Mutating a nanobody against hydrogenase maturation factor HypA

The target, HypA: MHELTIAENIKKTIEEVLKDKKAVVTRINLRVGKLRAVVPEALIFCFKFVAEGSSMENAELKIQEIPVKGICKKCDRDFVIDEPLFICPFCGSNHVELLSGRELEIESIEIEEG

The starting nanobody, numbered sequentially along the chain: QVQLQESGGGLVQAGGSLRLSCAASGSIGDLYMMTWYRQAPGKQREWVATMNSGGVIRYASSVEGRFTLSRDNAKNTVYLQMNSLKPEDTAVYYCNLKTPSGDYWGQGTQVTVSS

The two are predicted to dock like this:
Amino acid sequence: MHELTIAENIKKTIEEVLKDKKAVVTRINLRVGKLRAVVPEALIFCFKFVAEGSSMENAELKIQEIPVKGICKKCDRDFVIDEPLFICPFCGSNHVELLSGRELEIESIEIEEG
Amino acid sequence: QVQLQESGGGLVQAGGSLRLSCAASGSIGDLYMMTWYRQAPGKQREWVATMNSGGVIRYASSVEGRFTLSRDNAKNTVYLQMNSLKPEDTAVYYCNLKTPSGDYWGQGTQVTVSS
Repeated sequence: MHELTIAENIKKTIEEVLKDKKAVVTRINLRVGKLRAVVPEALIFCFKFVAEGSSMENAELKIQEIPVKGICKKCDRDFVIDEPLFICPFCGSNHVELLSGRELEIESIEIEEG
Repeated sequence: QVQLQESGGGLVQAGGSLRLSCAASGSIGDLYMMTWYRQAPGKQREWVATMNSGGVIRYASSVEGRFTLSRDNAKNTVYLQMNSLKPEDTAVYYCNLKTPSGDYWGQGTQVTVSS
């Protein structure tokens, strides 16, 4: 369900960008933060389902997973967050601001015009 | 490995009905989509309808309201009920199964709709 909704929104967004163009989409490059809890294989499969019969039906969906990164507001060091708790591994502070990990973006699309 | 067997094609008068079946042998797992395509002589293969493993169904506009996808409880056989058939529905109908590990095709079944 989560991946199906994301796939539907990706298709809709690309359709709005392309509108009246006679174009076949060949690749869709996504940036997906790990905090989105998206299973890449499931998203790819859901996208194949929603794309049938459209200009995107043969498009290759490429997913770049973006790690969760934070910055400690006490010691100003940045780090990859691998644990469920946002605690600075250098000073132990719990004042951590997120730098990345919530992305859900279409970075680019590649097309062939007819 | 998965093998697909279509059945149910034949000759029918315009306005008539046919039910196609696609039976899968082997293990298909919990994540898949099953699609019917059709191809008339000299034409490109056309998407007809698809069902995902969750039971969500999409139809091509040319068949919506006339064709119905369904599956049995075993999840290894899907059916395409084709009603109000027209001569332009004449084609070889292919069953396609996509899984994360594979993309499988049946051999096709001929549907001929006479006027």

All structures here were predicted, and every effect on binding was inferred from those computed complexes rather than measured.

The first design put T35E into the starting nanobody, which served as the initial template, and by the model it was much less likely to bind. Thr35, in CDR1, had only grazed the target's Glu52. With glutamate there, the model could no longer place the nanobody on HypA with confidence, so there were no new contacts to read. A reasonable inference was that a longer, negatively charged side chain had been brought too close to another carboxylate. The template stayed as it was.

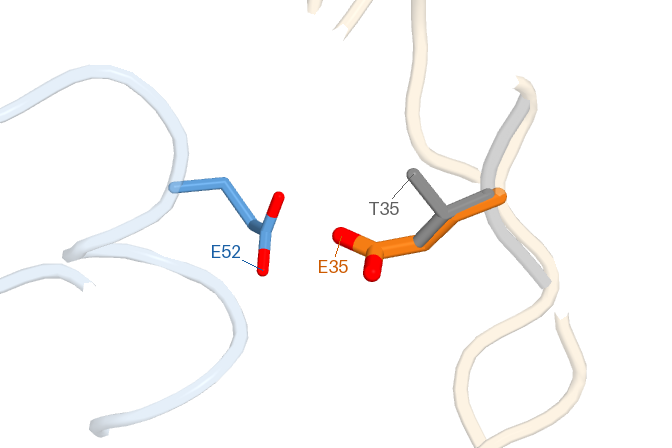
T35E laid onto the template's pose near target Glu52, with the old side chain in gray, the new one in orange and target residues in blue. In every panel, a dashed line is a polar contact in that particular model; the text follows the consensus of the predictions, so the two can differ.

The next design combined T35S with T50R, and its predicted chance of binding was far lower than the template's. Thr50, in CDR2, had packed against Phe49 on a target helix, and the variant had no reliable binding pose. Serine at 35 removed only a methyl group, whereas arginine at 50 put a long, charged side chain where a compact one had met an aromatic ring. Crowding by the arginine seemed the likelier cause, although the pair could not be separated. Neither mutation was kept.

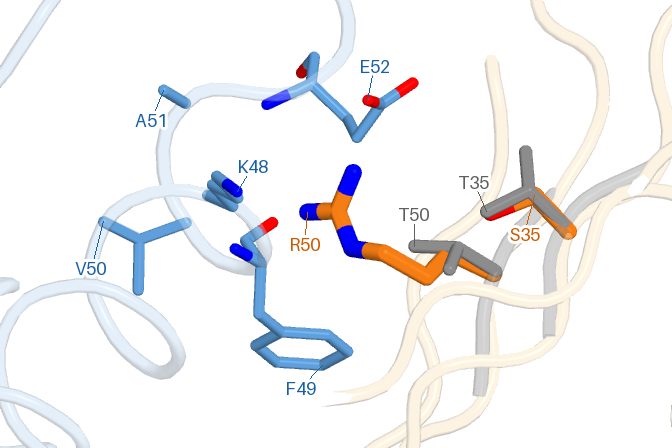
T50R and T35S laid onto the template's pose, with target residues Lys48 through Glu52.

G54E together with T99V gave a design that the model considered more likely to bind. Gly54, in CDR2, had made no consistent contact with HypA, but glutamate reached far enough to pack against the target's Met1. In CDR3, Val99 brushed the target's Phe45 just as lightly as Thr99 had. The visible gain was therefore at 54, and it was a packing contact rather than a salt bridge. Valine might also have helped by influencing the shape of its loop, so the credit belonged to the pair. This design became the template.

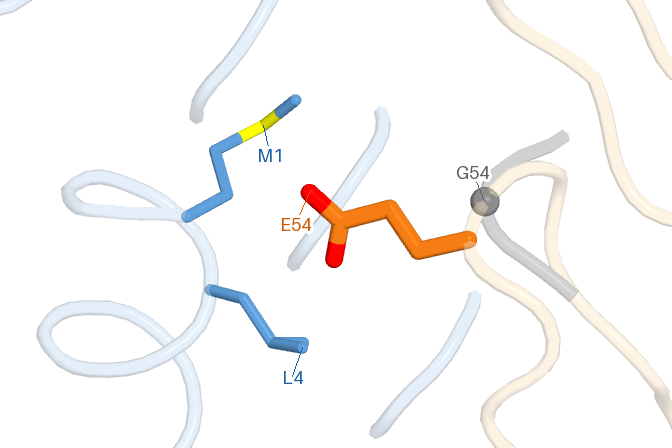
G54E with target residues Met1 and Leu4.

With E54F and R58E, binding became much less likely in the prediction. The template's Glu54 had rested against Met1, while its Arg58, in CDR2, had hydrogen-bonded to the backbone of the target's Phe49, Val50 and Glu52 and packed against Phe49 and Val50. Arg58 also lay near the target's Lys11, so reversing its charge might have looked attractive. However, arginine can donate hydrogen bonds to several backbone carbonyls at once, and a glutamate side chain cannot. That loss could explain why no dependable complex emerged, though the phenylalanine at 54 may have contributed. Both mutations were dropped.

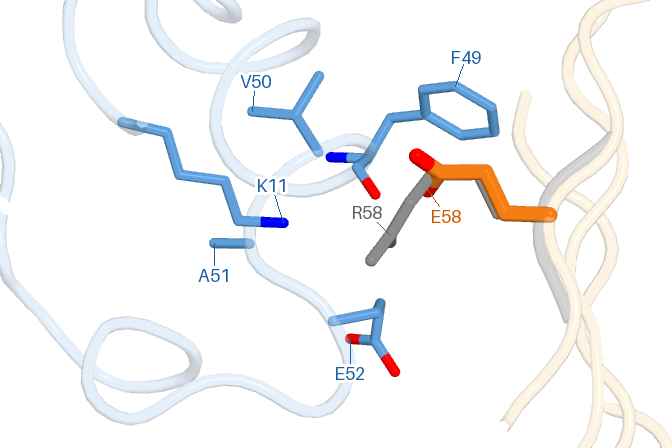
R58E laid onto the template's pose, with target Lys11 and Phe49 through Glu52.

A design carrying L31W and V56W was, by the model, far less likely to bind. Leu31 in CDR1 had packed on the target's Phe45, and Val56 in CDR2 on its Phe49. Tryptophan offered more hydrophobic surface at both sites, but a large, rigid ring needs room, and these phenylalanines were already in contact with smaller side chains. The model found no convincing pose, which suggested that at least one of the two rings did not fit. The template was unchanged.

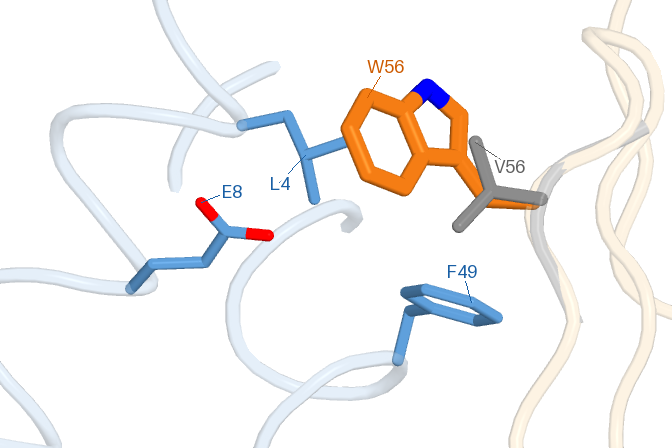
V56W laid onto the template's pose, with target Leu4, Glu8 and Phe49.

The single mutation M33Y made the nanobody more likely to bind, according to the model. In the template, Met33 of CDR1 had lain against the target's Phe45, Lys48 and Phe49. Tyrosine kept all of that packing, extended it to Glu52 and formed a hydrogen bond with that residue. The nanobody's Lys98, in CDR3, also gained a salt bridge to Glu52. Tyrosine appeared to suit the mixed character of this site, with a ring for the hydrophobic face of the helix and a hydroxyl for the acidic loop residue just beyond it. It may also have held Glu52 where the lysine could reach it. M33Y was carried into the template.

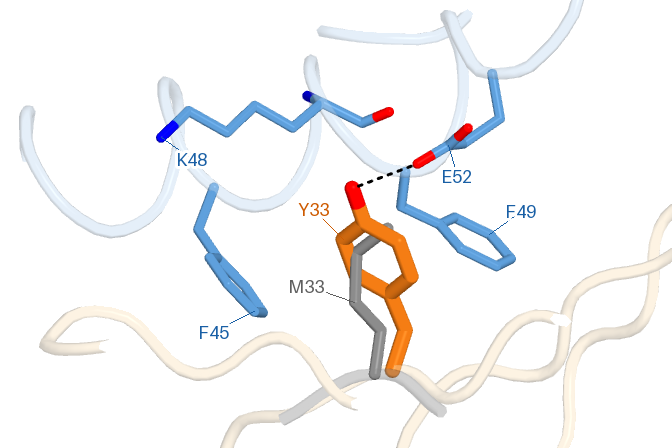
M33Y with target Phe45, Lys48, Phe49 and Glu52.

Introducing N52L and P100L left the predicted likelihood of binding about the same. The nanobody's Asn52, in CDR2, had packed on the target's Phe49, and leucine kept that contact while also reaching the target's Leu4. In CDR3, Leu100 lay against Phe45 as Pro100 had, and the nanobody's Leu31 picked up a contact with Met1. Both leucines were evidently accommodated, but the extra hydrophobic contacts brought no net benefit, for reasons the contacts alone did not reveal. The template retained Asn52 and Pro100.

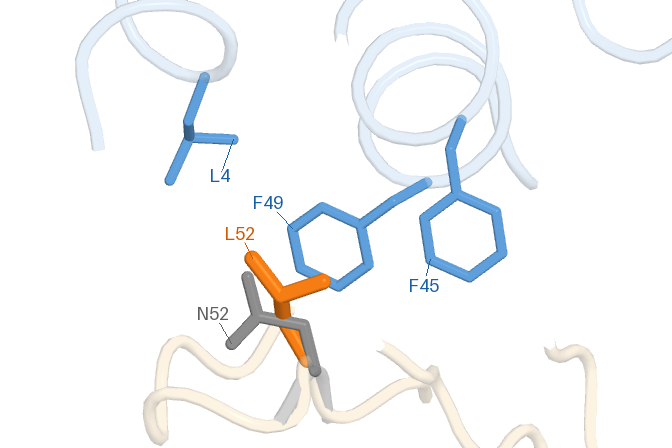
N52L with target Leu4, Phe45 and Phe49.

When P100L was paired with K98Y, the modelled chance of binding fell sharply. Lys98 had been doing two jobs, packing against the target's Phe45 and forming the salt bridge to Glu52, while Pro100 also rested on Phe45. The variant could not be docked with any confidence. Since leucine at 100 had been tolerated in the previous design, suspicion fell mainly on the tyrosine, which removed the positive charge and replaced a flexible chain with a bulky ring. Neither mutation was adopted.

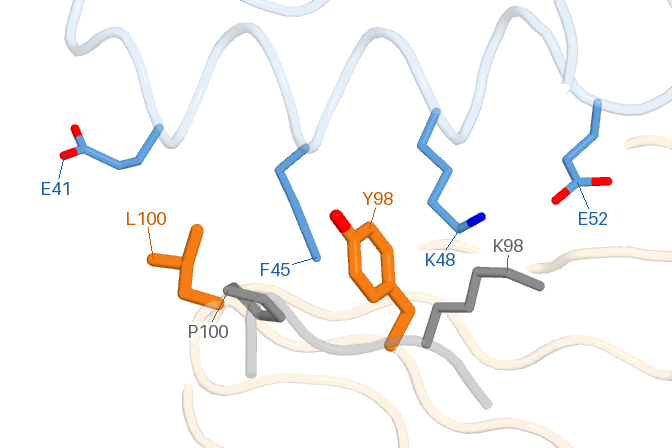
K98Y and P100L with target Glu41, Phe45, Lys48 and Glu52.

Y33R, made alone, produced a design that was much less likely to bind in the model's view. Tyr33 had covered the target's Phe45, Lys48 and Phe49 and hydrogen-bonded to Glu52, and with arginine no trustworthy pose remained. Arginine could in principle have paired with Glu52, but it would have brought a positive charge close to the target's Lys48 and the nanobody's own Lys98. It was probably also a poorer partner for this hydrophobic patch than either methionine or tyrosine. The template kept Tyr33.

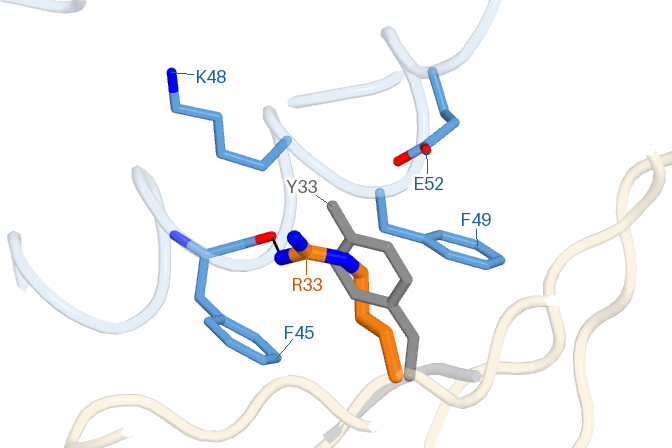
Y33R with target Phe45, Lys48, Phe49 and Glu52.

The model rated the combination of Y33F and N52D far less likely to bind than the template. Phenylalanine preserved the ring at 33 but lacked the hydroxyl needed for the hydrogen bond to the target's Glu52. Aspartate at the nanobody's position 52 put a charge where neutral asparagine had packed against Phe49. Methionine at 33 had supported a complex without that hydrogen bond, so the missing hydroxyl seemed an incomplete explanation for the loss of a credible pose. The cost of burying a carboxylate may have mattered too, but neither mutation was tested alone, and both were discarded.

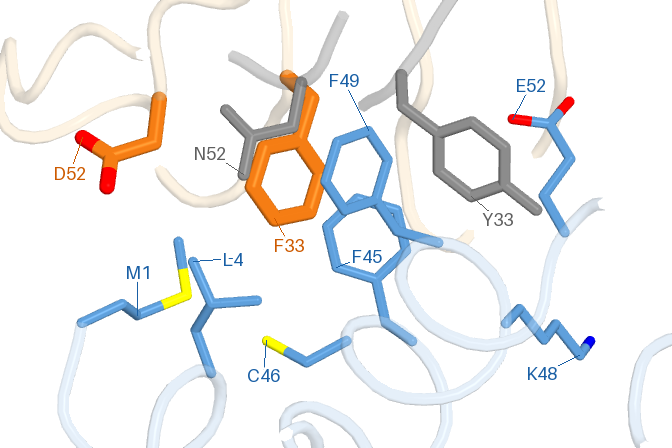
Y33F and N52D with nearby target residues, including Phe45, Lys48, Phe49 and Glu52.

Y32V and R58Y came next, and predicted binding was much less likely with them. Tyr32, in CDR1, had made only a glancing contact with the target's Phe45, although it could have been supporting its own loop. At 58, tyrosine might have packed against Phe49 and Val50, but one hydroxyl could hardly replace the arginine's set of hydrogen bonds to the target backbone. The model did not settle on a complex. As with the glutamate tried at 58, a second mutation left the blame uncertain, and the template stood.

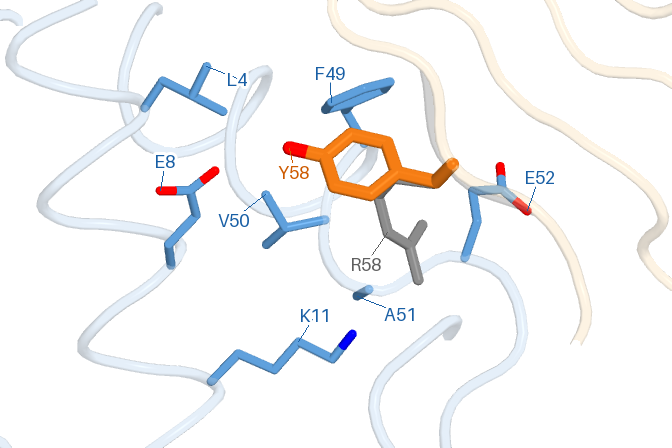
R58Y laid onto the template's pose, with target residues including Lys11, Phe49, Val50 and Glu52.

V56I gave a design about as likely to bind as the template, by the model. Isoleucine packed on the target's Phe49 just as valine had, and found no new partner. Both side chains are hydrophobic and branched at the beta carbon, so the position seemed to have room for one more carbon without benefiting from it. Val56 was retained.

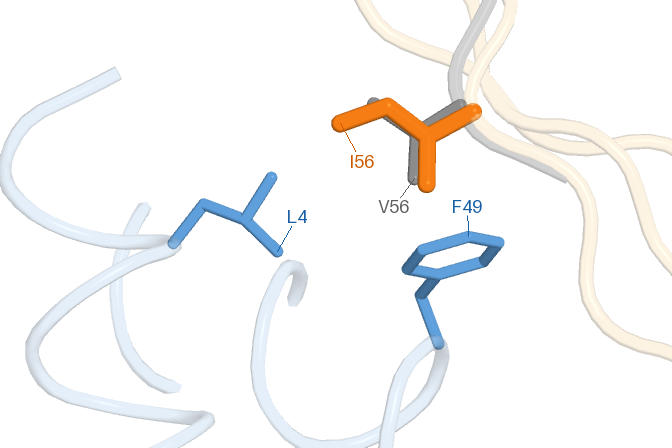
V56I with target Leu4 and Phe49.

Together, L31M and T50S raised the modelled likelihood of binding. Leu31 had packed on the target's Phe45, and the unbranched, more flexible methionine kept that contact while reaching Ala42, about a turn earlier on the same helix. Ser50 still lay against Phe49 despite having one methyl group fewer than threonine. The nanobody's framework residue Tyr37 also gained packing against the target's Glu52. These changes suggested a somewhat closer fit along the helix and the following loop, though neither mutation could be credited separately. Both went into the new template.

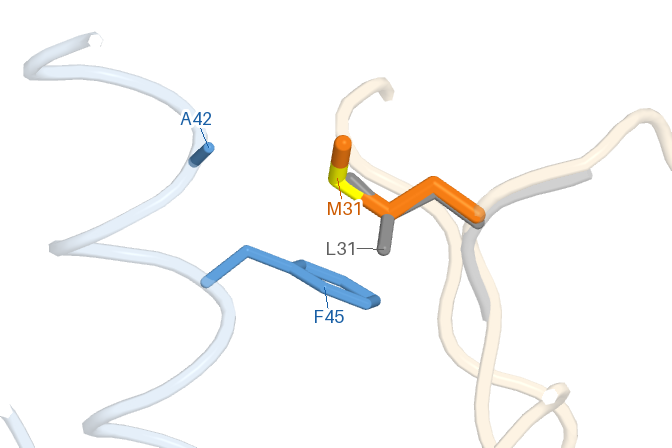
L31M with target Ala42 and Phe45.

On that template, Y33W with R58H was judged by the model to be much less likely to bind. Tryptophan enlarged the ring that had lain on the target's Phe45, Lys48 and Phe49, and removed the hydroxyl facing Glu52. Histidine can donate a hydrogen bond, but it is much shorter than arginine and probably could not span the backbone of Phe49, Val50 and Glu52. Two well-connected positions had changed at once, and the placement of the nanobody became uncertain. The template was left alone.

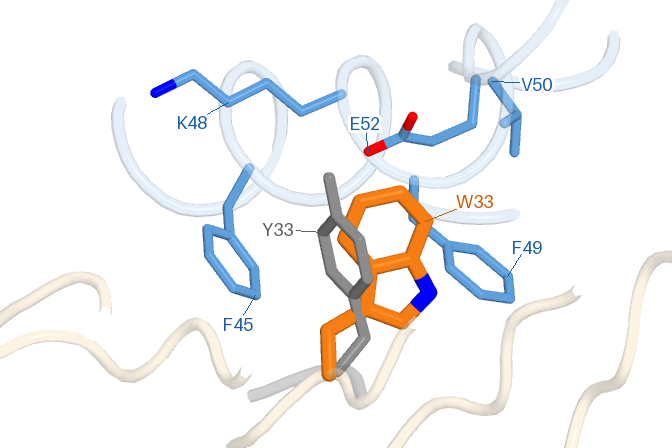
Y33W laid onto the template's pose, with target Phe45, Lys48, Phe49, Val50 and Glu52.

R58G by itself cut the predicted chance of binding steeply. Glycine removed the side chain that had hydrogen-bonded to the target backbone and packed on Phe49 and Val50, and no reliable pose survived. It also removed the like-charge pairing with the target's Lys11, but any relief there was evidently outweighed. Glycine may have loosened the local backbone as well, yet every design that replaced Arg58 had fared similarly, which pointed to the arginine itself as an anchor. It stayed in the template.

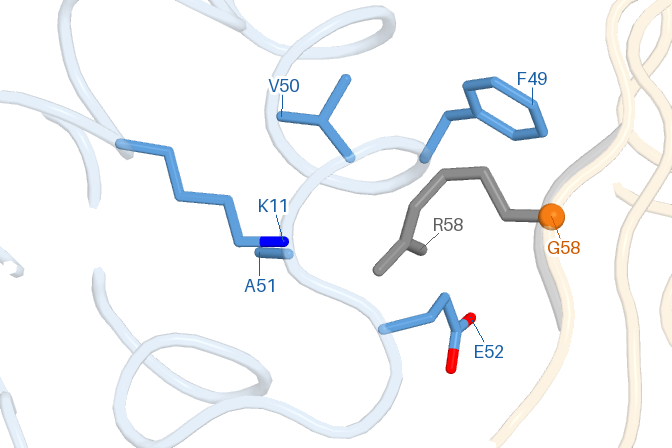
R58G laid onto the template's pose, with target Lys11 and Phe49 through Glu52.

With Y33W as its only mutation, the nanobody was less likely to bind by the model, though the drop was smaller than when R58H accompanied it. Tryptophan still packed on the target's Phe45, Lys48 and Phe49, but it lost both the packing and the hydrogen bond to Glu52, and the salt bridge from Lys98 to Glu52 disappeared too. A new hydrogen bond from the nanobody's Glu54 to the backbone of Met1 did not make up for this. The result nearly mirrored M33Y, supporting the idea that tyrosine organized the polar contacts around Glu52. Tyr33 was kept.

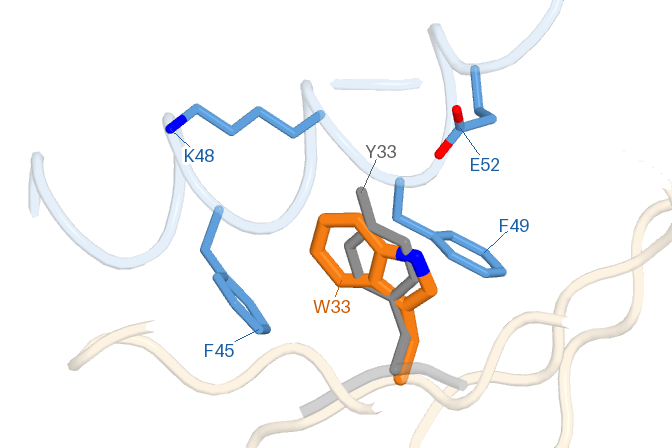
Y33W with target Phe45, Lys48, Phe49 and Glu52.

A design with Y33R and S50T was far less likely to bind, as modelled. It gave up the tyrosine's contacts with the helix and Glu52, restored threonine beside the target's Phe49, and yielded no dependable complex. Thr50 had been compatible with binding poses in earlier templates, whereas Y33R alone had already abolished one, so the arginine was the probable cause. Neither mutation was carried forward.

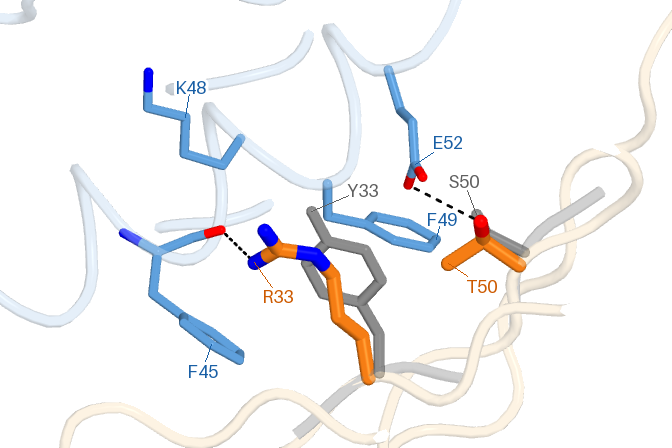
Y33R and S50T with target Phe45, Lys48, Phe49 and Glu52.

The best design overall was the template carrying L31M, M33Y, T50S, G54E and T99V. Its interface was predicted with confidence, and by the model it was much more likely to bind than the starting nanobody.

Its sequence was: QVQLQESGGGLVQAGGSLRLSCAASGSIGDMYYMTWYRQAPGKQREWVASMNSEGVIRYASSVEGRFTLSRDNAKNTVYLQMNSLKPEDTAVYYCNLKVPSGDYWGQGTQVTVSS

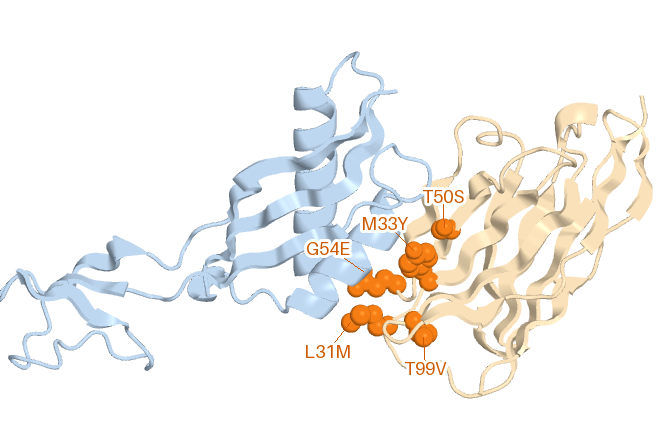
The whole final complex, with HypA in pale blue, the nanobody in pale orange and the side chains that differ from the start as orange spheres.

The predictions favored a binder that covered HypA's Phe45 and Phe49 closely and supplied polar partners for the end of that helix and for Glu52. Three nanobody positions appeared to carry the interface. Position 33 did best with tyrosine, which combined packing with a hydrogen bond to Glu52. Position 58 called for arginine to engage the target backbone, despite the nearby Lys11. Position 98 appeared to want lysine, lying along Phe45 and pairing with Glu52. Framework residues Tyr37 and Trp47, never mutated, completed the contacts around the target's Glu52 and Gly53.

Around that core, the model favored uncharged side chains of modest size: methionine at 31, a small residue such as serine at 50, and valine or isoleucine at 56. Glutamate at 54 added a contact with Met1 at the edge, while leucines at 52 and 100 were tolerated without gain. The predictions argued against replacing Arg58, putting arginine or tryptophan at 33, or placing an acid at 35 beside the target's Glu52. Less certainly, because the mutations came in pairs, they also argued against tryptophans at 31 and 56, tyrosine at 98, and charged residues at 50 and 52 against Phe49.